# Minibinder changes at the surface of a DUF551 protein

A lone glutamate, lying on a strand close to an arginine, marks this site on a DUF551 domain-containing protein from Enterobacteriaceae. Around it are lysines and a loop rich in threonine. Every structure and outcome here comes from computation, with no affinity measured.

Target: MVQEMIMEWVKCSERMPEIRKTVIGWNGYGVRQCVYTRNDYAKTQKGREPRFETVTWIWHGVTHWMPLPEPPTE

Starting minibinder, 75 residues: DNLSKYGEVYISYDKIYGTILIRILVPEKKADKIRKEAVKIVKEIFKKSKWEIDVAYILEIGDNTYVSVDLVLKQ

The two are predicted to dock like this:
């Protein structure tokens, strides 16, 4: 039986993604691959707070995310 | 510079966090070693500046691995 894949955005206000897992994010302007990260050993409080990261910067304003699609089975 | 020998280097500034982000694209299996070396190099470069390391960590996005060294203003 083919499993239905519902490609729905998850609101960050409802549920955050798993820490250190790559997801697809939306910040109102663009869709990007990103990761939700927490660094417990940062010296500053701001640095210890969880945040979205993209390749080169801290990604602000992410309101929605979804998991990456699974790779093909072949 | 001394960091580019490890991989492609990206530098940015986040004004909301007040943070300089130094990121190096690295092979995953060398990431922990490079993180430790990058900390030493960045400390030396910034030792007489107003910036200090807040955290250095390994960031995995997709299939790529980065060492990130984040700098904040000294308190």
């Amino acid at each position: 039986m083919v499993q239905e894949m519902i490609m729905e955005w998850v609101k960050c206000s409802e549920r955050m993604p798993e820490i250190r897992k790559t997801v697809i994010g939306w910040n109102g302007y663009g869709v990007r691959q990103c990761v939700y990260t927490r660094n417990d050993y940062a010296k500053t409080q701001k640095g210890r707070e969880p945040r979205f990261e993209t390749v080169t910067w801290i990604w602000h304003g992410v309101t929605h995310w979804m998991p990456l699609p699974e790779p093909p089975t072949e | 510079d001394n960091l580019s020998k490890y991989g492609e280097v990206y530098i940015s500034y986040d004004k909301i966090y007040g943070t300089i982000l130094i990121r190096i694209l690295v092979p995953e299996k060398k990431a922990d070693k490079i993180r430790k070396e990058a900390v030493k190099i960045v400390k030396e470069i910034f030792k007489k500046s107003k910036w200090e390391i807040d955290v250095a960590y390994i960031l995995e996005i997709g299939d790529n691995t980065y060492v990130s060294v984040d700098l904040v203003l000294k308190q």

Initially, the binder's second strand sets Arg23 against that glutamate, target Glu53. Its third strand runs from target Lys43 to Gln33, and its first reaches target Thr56 and His60. Each step changes the binder and is compared with the incumbent, the best design so far.

## Aspartate in place of Tyr17

The change scores level with the incumbent and is not kept. This loop tyrosine rests on target Lys46, Arg51, Ile58 and His60, whereas aspartate touches only Lys46. The ring's broad contact appears dispensable.

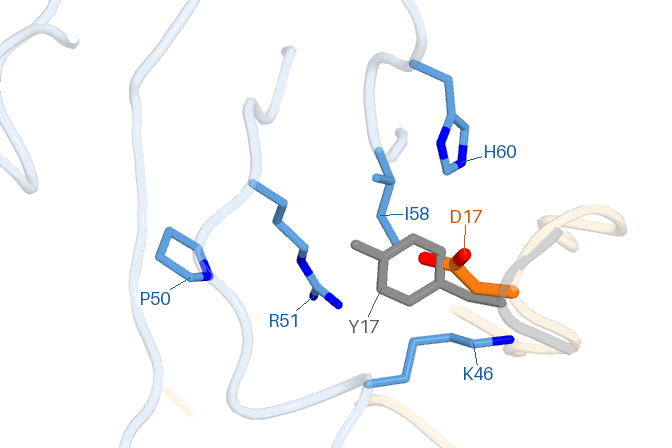
Aspartate at 17 near target Lys46, Arg51, Ile58 and His60, with the old side chain gray, the new orange and the target blue. Only one of the repeated predictions is pictured each time, with dashes for its possible hydrogen bonds; the text follows the consensus of the predictions, so the two can differ.

## Lysine in place of Glu60

Predicted affinity holds steady, and the incumbent stays. Either side chain on the third strand only grazes target Thr22 and Val35, which may explain why reversing the charge matters little.

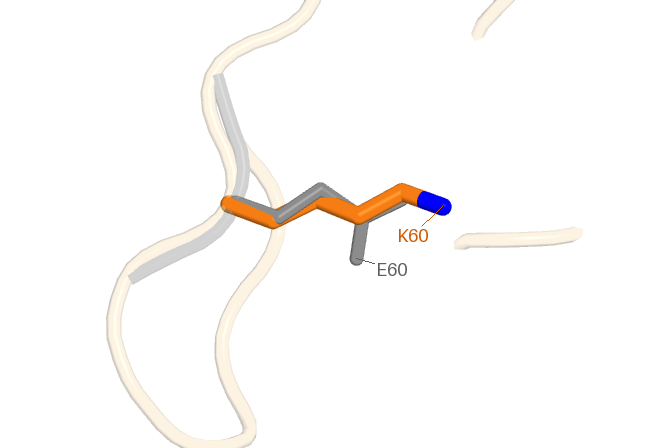
Lysine at 60, with no target residue close enough to draw.

## Asparagine in place of Asp14, glutamine in place of Leu21, isoleucine in place of Arg23

The variant scores far below the incumbent, with no reliable binding arrangement. In the incumbent, Asp14 hydrogen-bonds to target His60, Leu21 lies against target Trp57 and Ile58, and Arg23 forms a salt bridge with target Glu53. Isoleucine cannot supply that charge, but any of the changes could contribute.

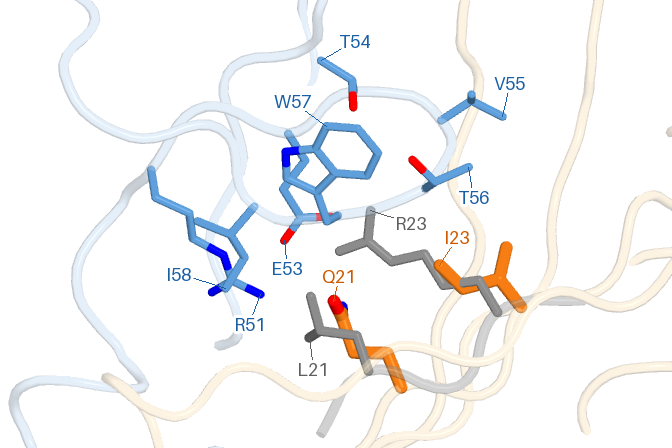
Isoleucine at 23 and glutamine at 21 near target Glu53, Trp57 and Ile58.

## Asparagine in place of Tyr10, histidine in place of Arg23, arginine in place of Gly62

Predicted affinity decreases sharply, and the binder's placement becomes uncertain. The set removes a ring lying on target Thr56 and offers target Glu53 a shorter, mostly neutral partner. It also adds bulk to a loop whose backbone hydrogen-bonds to target Thr22 and Gln33. These effects cannot be separated.

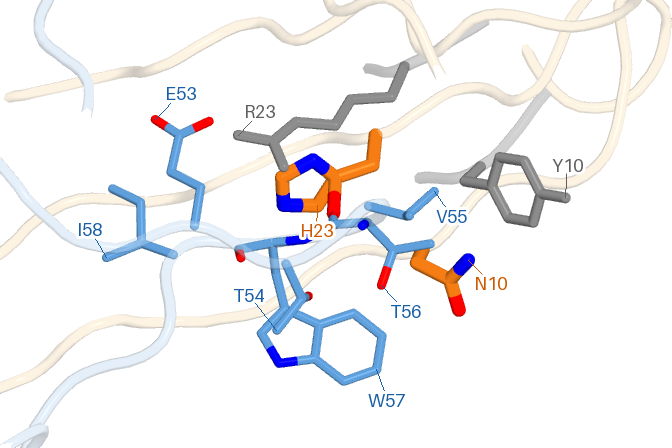
Histidine at 23 and asparagine at 10 near target Glu53 and Thr56.

## Lysine in place of both Glu8 and Arg23

This pair is predicted to bind more tightly and becomes the incumbent. Lys23 keeps the salt bridge to target Glu53 and the hydrogen bonds to the backbone of target Thr54 and Val55. It also avoids arginine's close approach to target Arg51, plausibly easing repulsion. Position 8 has no steady contact, although its share is untested.

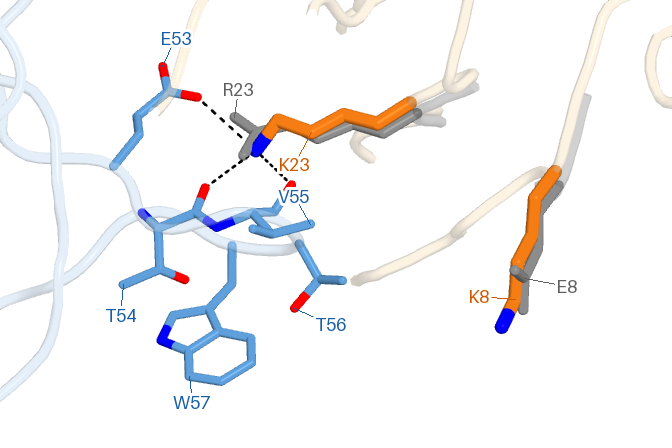
The lysine changes at 23 and 8, with target Glu53 through Trp57.

## Tyrosine in place of Ile16, asparagine in place of Asp54, histidine in place of Tyr66

Together these leave predicted affinity about unchanged and are set aside. Asn54 preserves aspartate's hydrogen bonds to target Lys43 and Thr44, suggesting that charge is optional here. Tyr16 adds hydrogen bonds to target Lys46 and Glu49, and His66 bonds to the target Val55 backbone, without net benefit.

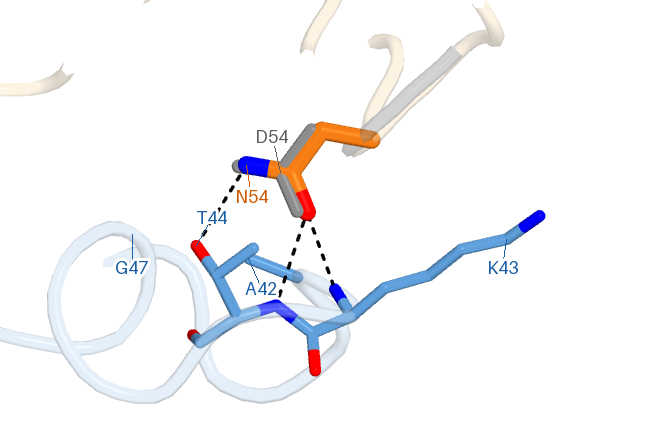
Asparagine at 54 beside target Ala42, Lys43 and Thr44.

## Tryptophan in place of Glu52, methionine in place of Gly62

The pair is expected to hurt greatly, and no dependable complex emerges. Tryptophan cannot replace the salt bridge from Glu52 to target Lys43. Methionine may crowd or reshape the loop where Gly62 bonds to target Thr22. Neither is tested alone.

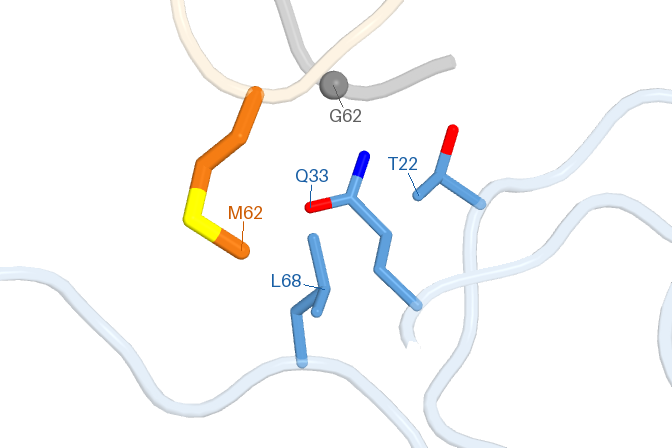
Methionine at 62 near target Thr22, Gln33 and Leu68.

## Valine in place of Ile41

The result ties with the incumbent, which stands. Neither residue in the binder's second helix makes lasting contact with the target.

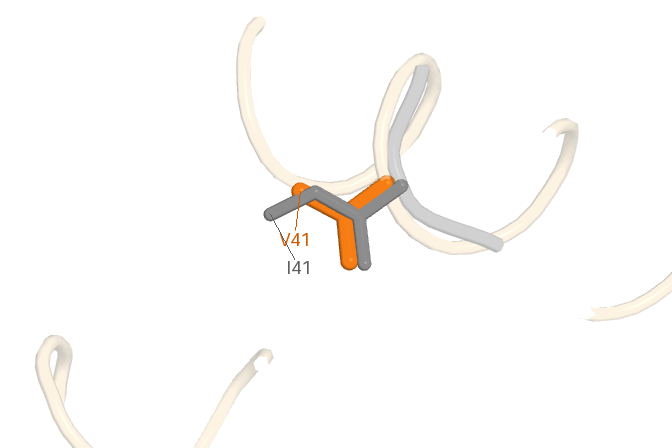
Valine at 41, with no target residue in drawing range.

## Serine in place of both Thr19 and Val55

This variant is predicted to bind more weakly and is dropped. Binder Val55 nestles against target Asn39 and Ala42. Serine trades the Asn39 packing for a hydrogen bond, and the Glu52 salt bridge to target Lys43 disappears. Lost nonpolar contact is a plausible cause, though position 19, which has no steady target contact, could also matter.

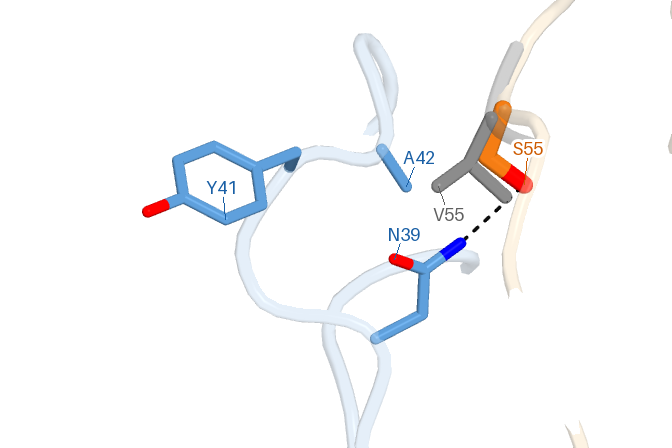
Serine at binder position 55 near target Asn39, Tyr41 and Ala42.

## Asparagine in place of Asp1

The change scores above the incumbent and is carried forward. Neither terminal residue steadily touches the target. Binder Tyr10 gains contact with target Val55, but the contacts give no clear explanation.

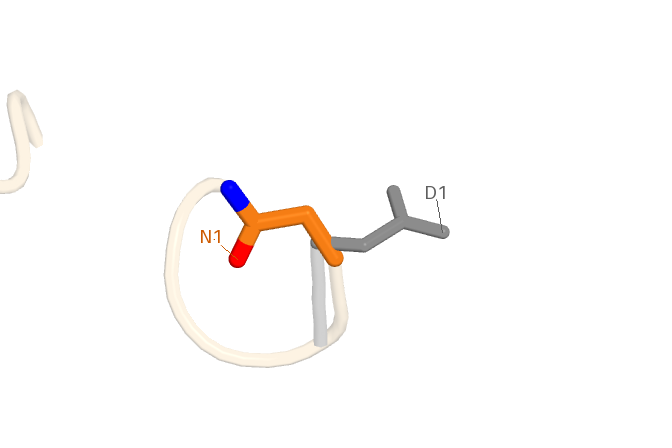
Asparagine at 1, with no target residue near enough to show.

## Threonine in place of Ser12, histidine in place of Leu21, phenylalanine in place of Leu59

Predicted affinity is similar, so the incumbent remains. Thr12 retains the hydrogen bond to the target Thr56 backbone, and His21 still meets target Ile58. Phe59 keeps target Val35 and Glu53 while exchanging Thr37 for Thr54. These strand positions seem to allow some variation.

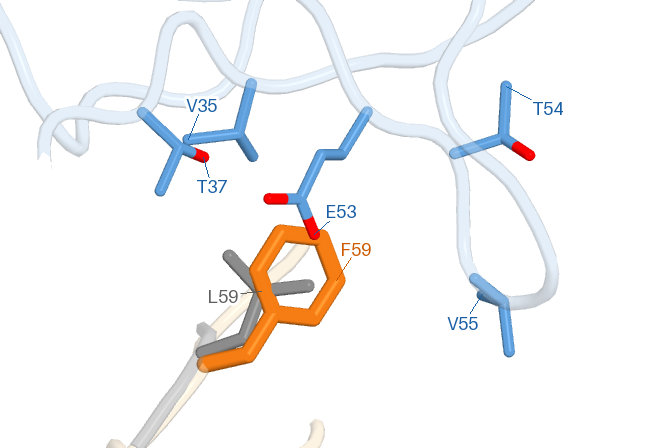
Phenylalanine at 59 among target Val35, Thr37, Glu53 and Thr54.

## Phenylalanine in place of Leu3, serine in place of Lys5, leucine in place of Ile61

The set scores about even and is not adopted. Positions 3 and 5, in the first helix, have no stable target contacts. Leu61 covers isoleucine's patch of target Gln33, Val35, Thr54 and Val55 and extends to Thr22 and Cys34, so either aliphatic shape appears to fit.

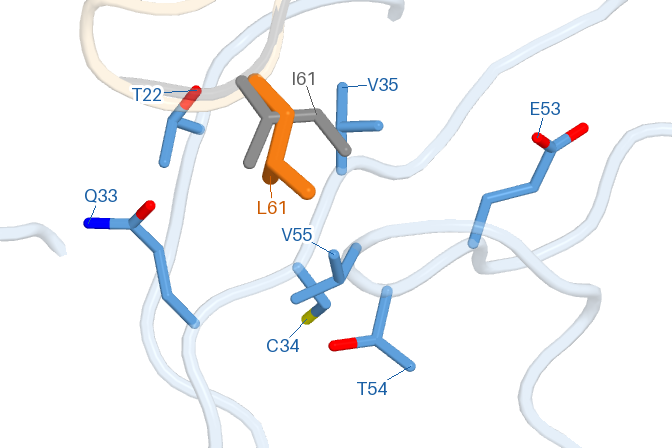
Leucine at 61 near target Gln33, Val35, Thr54 and Val55.

## Valine in place of Ile16, glutamate in place of Asp54, phenylalanine in place of Ile61

A large decrease in predicted affinity follows, with no trustworthy placement. Longer glutamate may misalign the hydrogen bonds to target Lys43 and Thr44, and phenylalanine may overfill the patch around target Val35. Valine shortens the side chain touching target His60. The cause is unresolved.

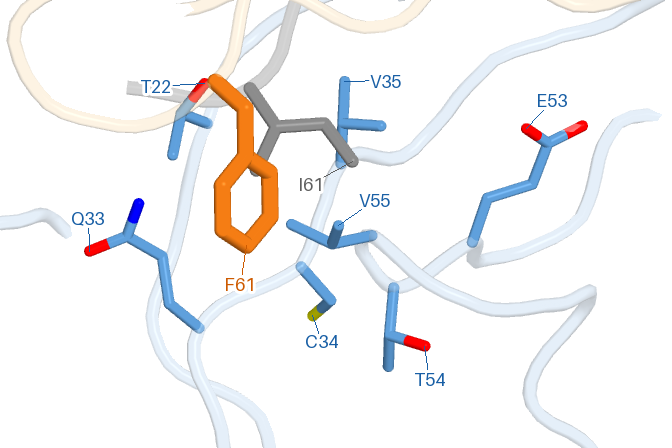
Phenylalanine at 61 near target Gln33, Val35 and Val55.

## Serine in place of Lys23, glutamine in place of Glu52, serine in place of Asp54

The combination scores far below the incumbent and yields no convincing complex. Ser23 cannot form the salt bridge with target Glu53, and Ser54 may be too short for aspartate's bonds around target Thr44. Glu52 only brushes target Lys43 in this incumbent, making it a less likely cause.

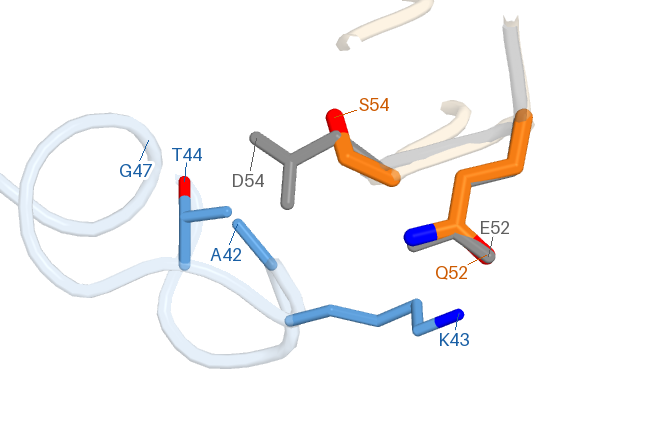
Serine at 54 and glutamine at 52, laid onto the incumbent's pose near target Lys43 and Thr44.

## Valine in place of Ile41, with Asn1 present

Predicted affinity again stays level, and isoleucine is retained. This helix position still has no steady target partner.

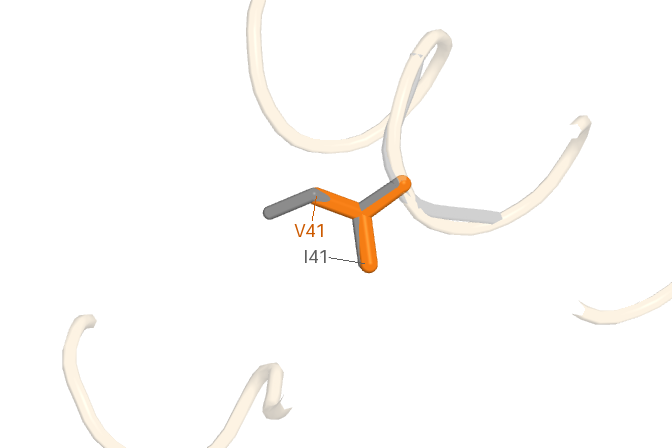
Valine at 41, with no target residue close enough to appear.

## Aspartate in place of Tyr17, lysine in place of Glu60, glutamine in place of Tyr66

Predicted affinity increases, and all three changes enter the incumbent. Asp17 now forms a salt bridge with target Lys46, while Lys60 remains peripheral. On the fourth strand, Gln66 replaces ring packing on target Val55 with a hydrogen bond to its backbone. The first two changes were individually neutral in the starting design, so the gain may reflect glutamine, the combination or the newer background.

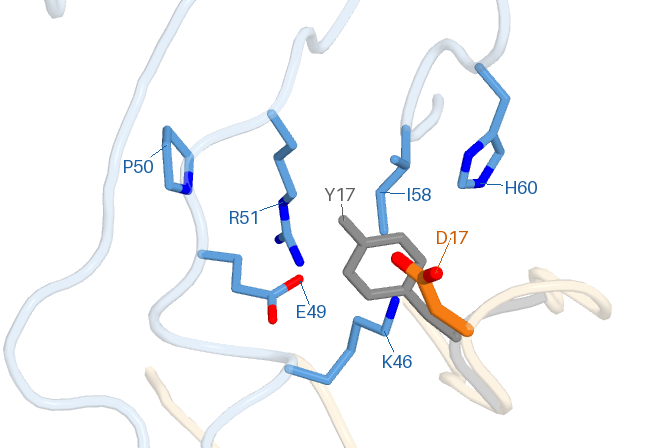
Aspartate at 17 near target Lys46, Glu49 and Arg51.

## Glutamine in place of Lys23

This single change is predicted to bind far more weakly, with no well-defined complex. Glutamine can donate hydrogen bonds but lacks the charge that pairs lysine with target Glu53. This is the clearest evidence that position 23 needs a long, positive side chain.

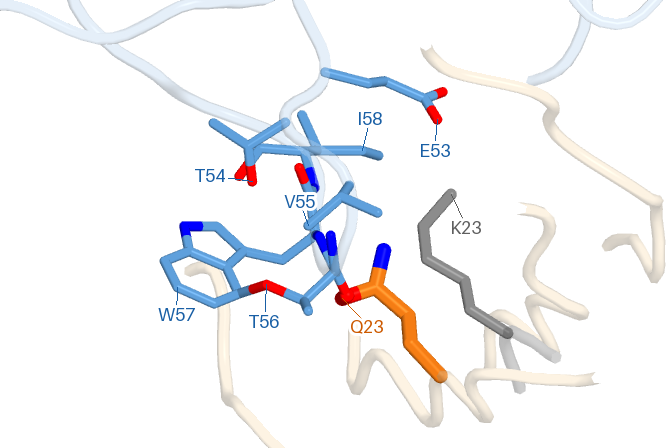
Glutamine at 23 near target Glu53, Val55 and Thr56.

## Tyrosine in place of Ser12, leucine in place of Ile61, asparagine in place of Gln75

These changes are expected to hurt severely, and the binder has no reliable position. Leu61 was tolerated earlier, and Gln75 lacks steady target contact. Suspicion therefore falls on tyrosine, which may not fit where Ser12 skims target Thr56 and Trp57.

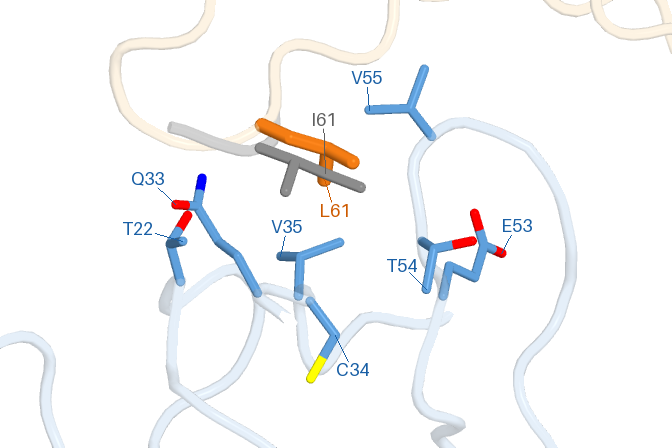
Leucine at 61 near target Cys34, Val35 and Thr54.

## Tryptophan in place of Asp17

The variant scores alongside the incumbent and does not replace it. Tryptophan gives up the salt bridge but spreads over target Lys46, Gly47, Glu49, Arg51 and Ile58. Ring packing and charge pairing appear roughly interchangeable here.

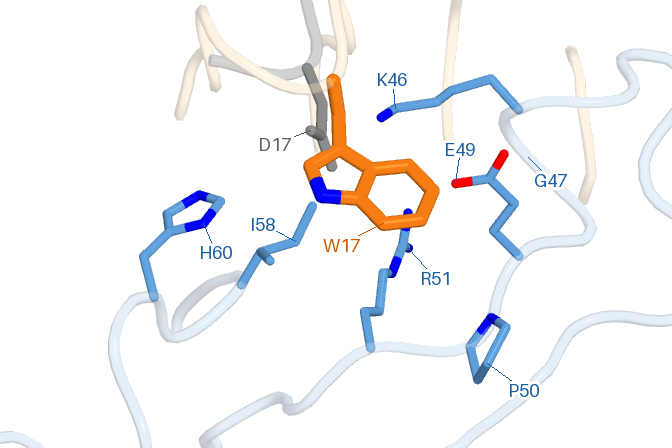
Tryptophan at 17 near target Lys46, Arg51 and Ile58.

## The resulting design and what the predictions favor

The best design carries Asn1, Lys8, Asp17, Lys23, Lys60 and Gln66. It scores far above the start and has a confidently modelled interface.

Final sequence: NNLSKYGKVYISYDKIDGTILIKILVPEKKADKIRKEAVKIVKEIFKKSKWEIDVAYILKIGDNTQVSVDLVLKQ

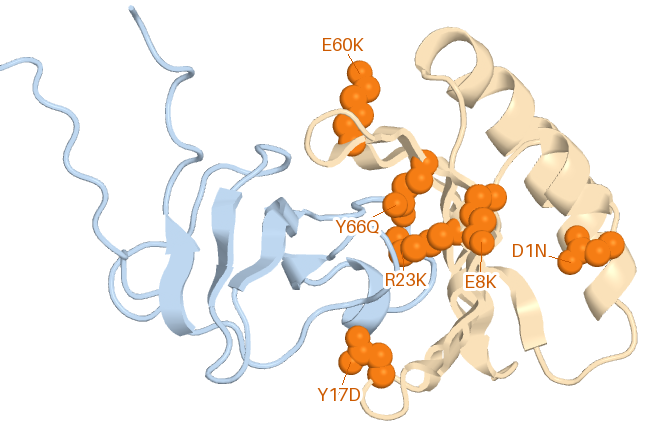
The final complex, with the target pale blue, the binder pale orange and side chains that differ from the start as orange spheres.

The predictions most clearly favor a positive side chain at binder position 23 facing target Glu53, with lysine in the best design. Along the third strand, they favor aspartate or asparagine at 54 for target Lys43 and Thr44, valine at 55, leucine or phenylalanine at 59, and isoleucine or leucine at 61 over target Val35. Glutamine at 66 suits the target Val55 backbone, while position 17 accepts an acid or an aromatic ring.

Binder Asp14 bonds to target His60, Tyr57 to target Arg51 and Glu53, and Asp70 to target Arg51, although none is tested alone. Above all, the predictions argue against a neutral residue at 23. More tentatively, since these changes come only in combinations, they disfavor bulk at 12 or 62, an aromatic ring at 61, glutamate or serine at 54, and serine at 55.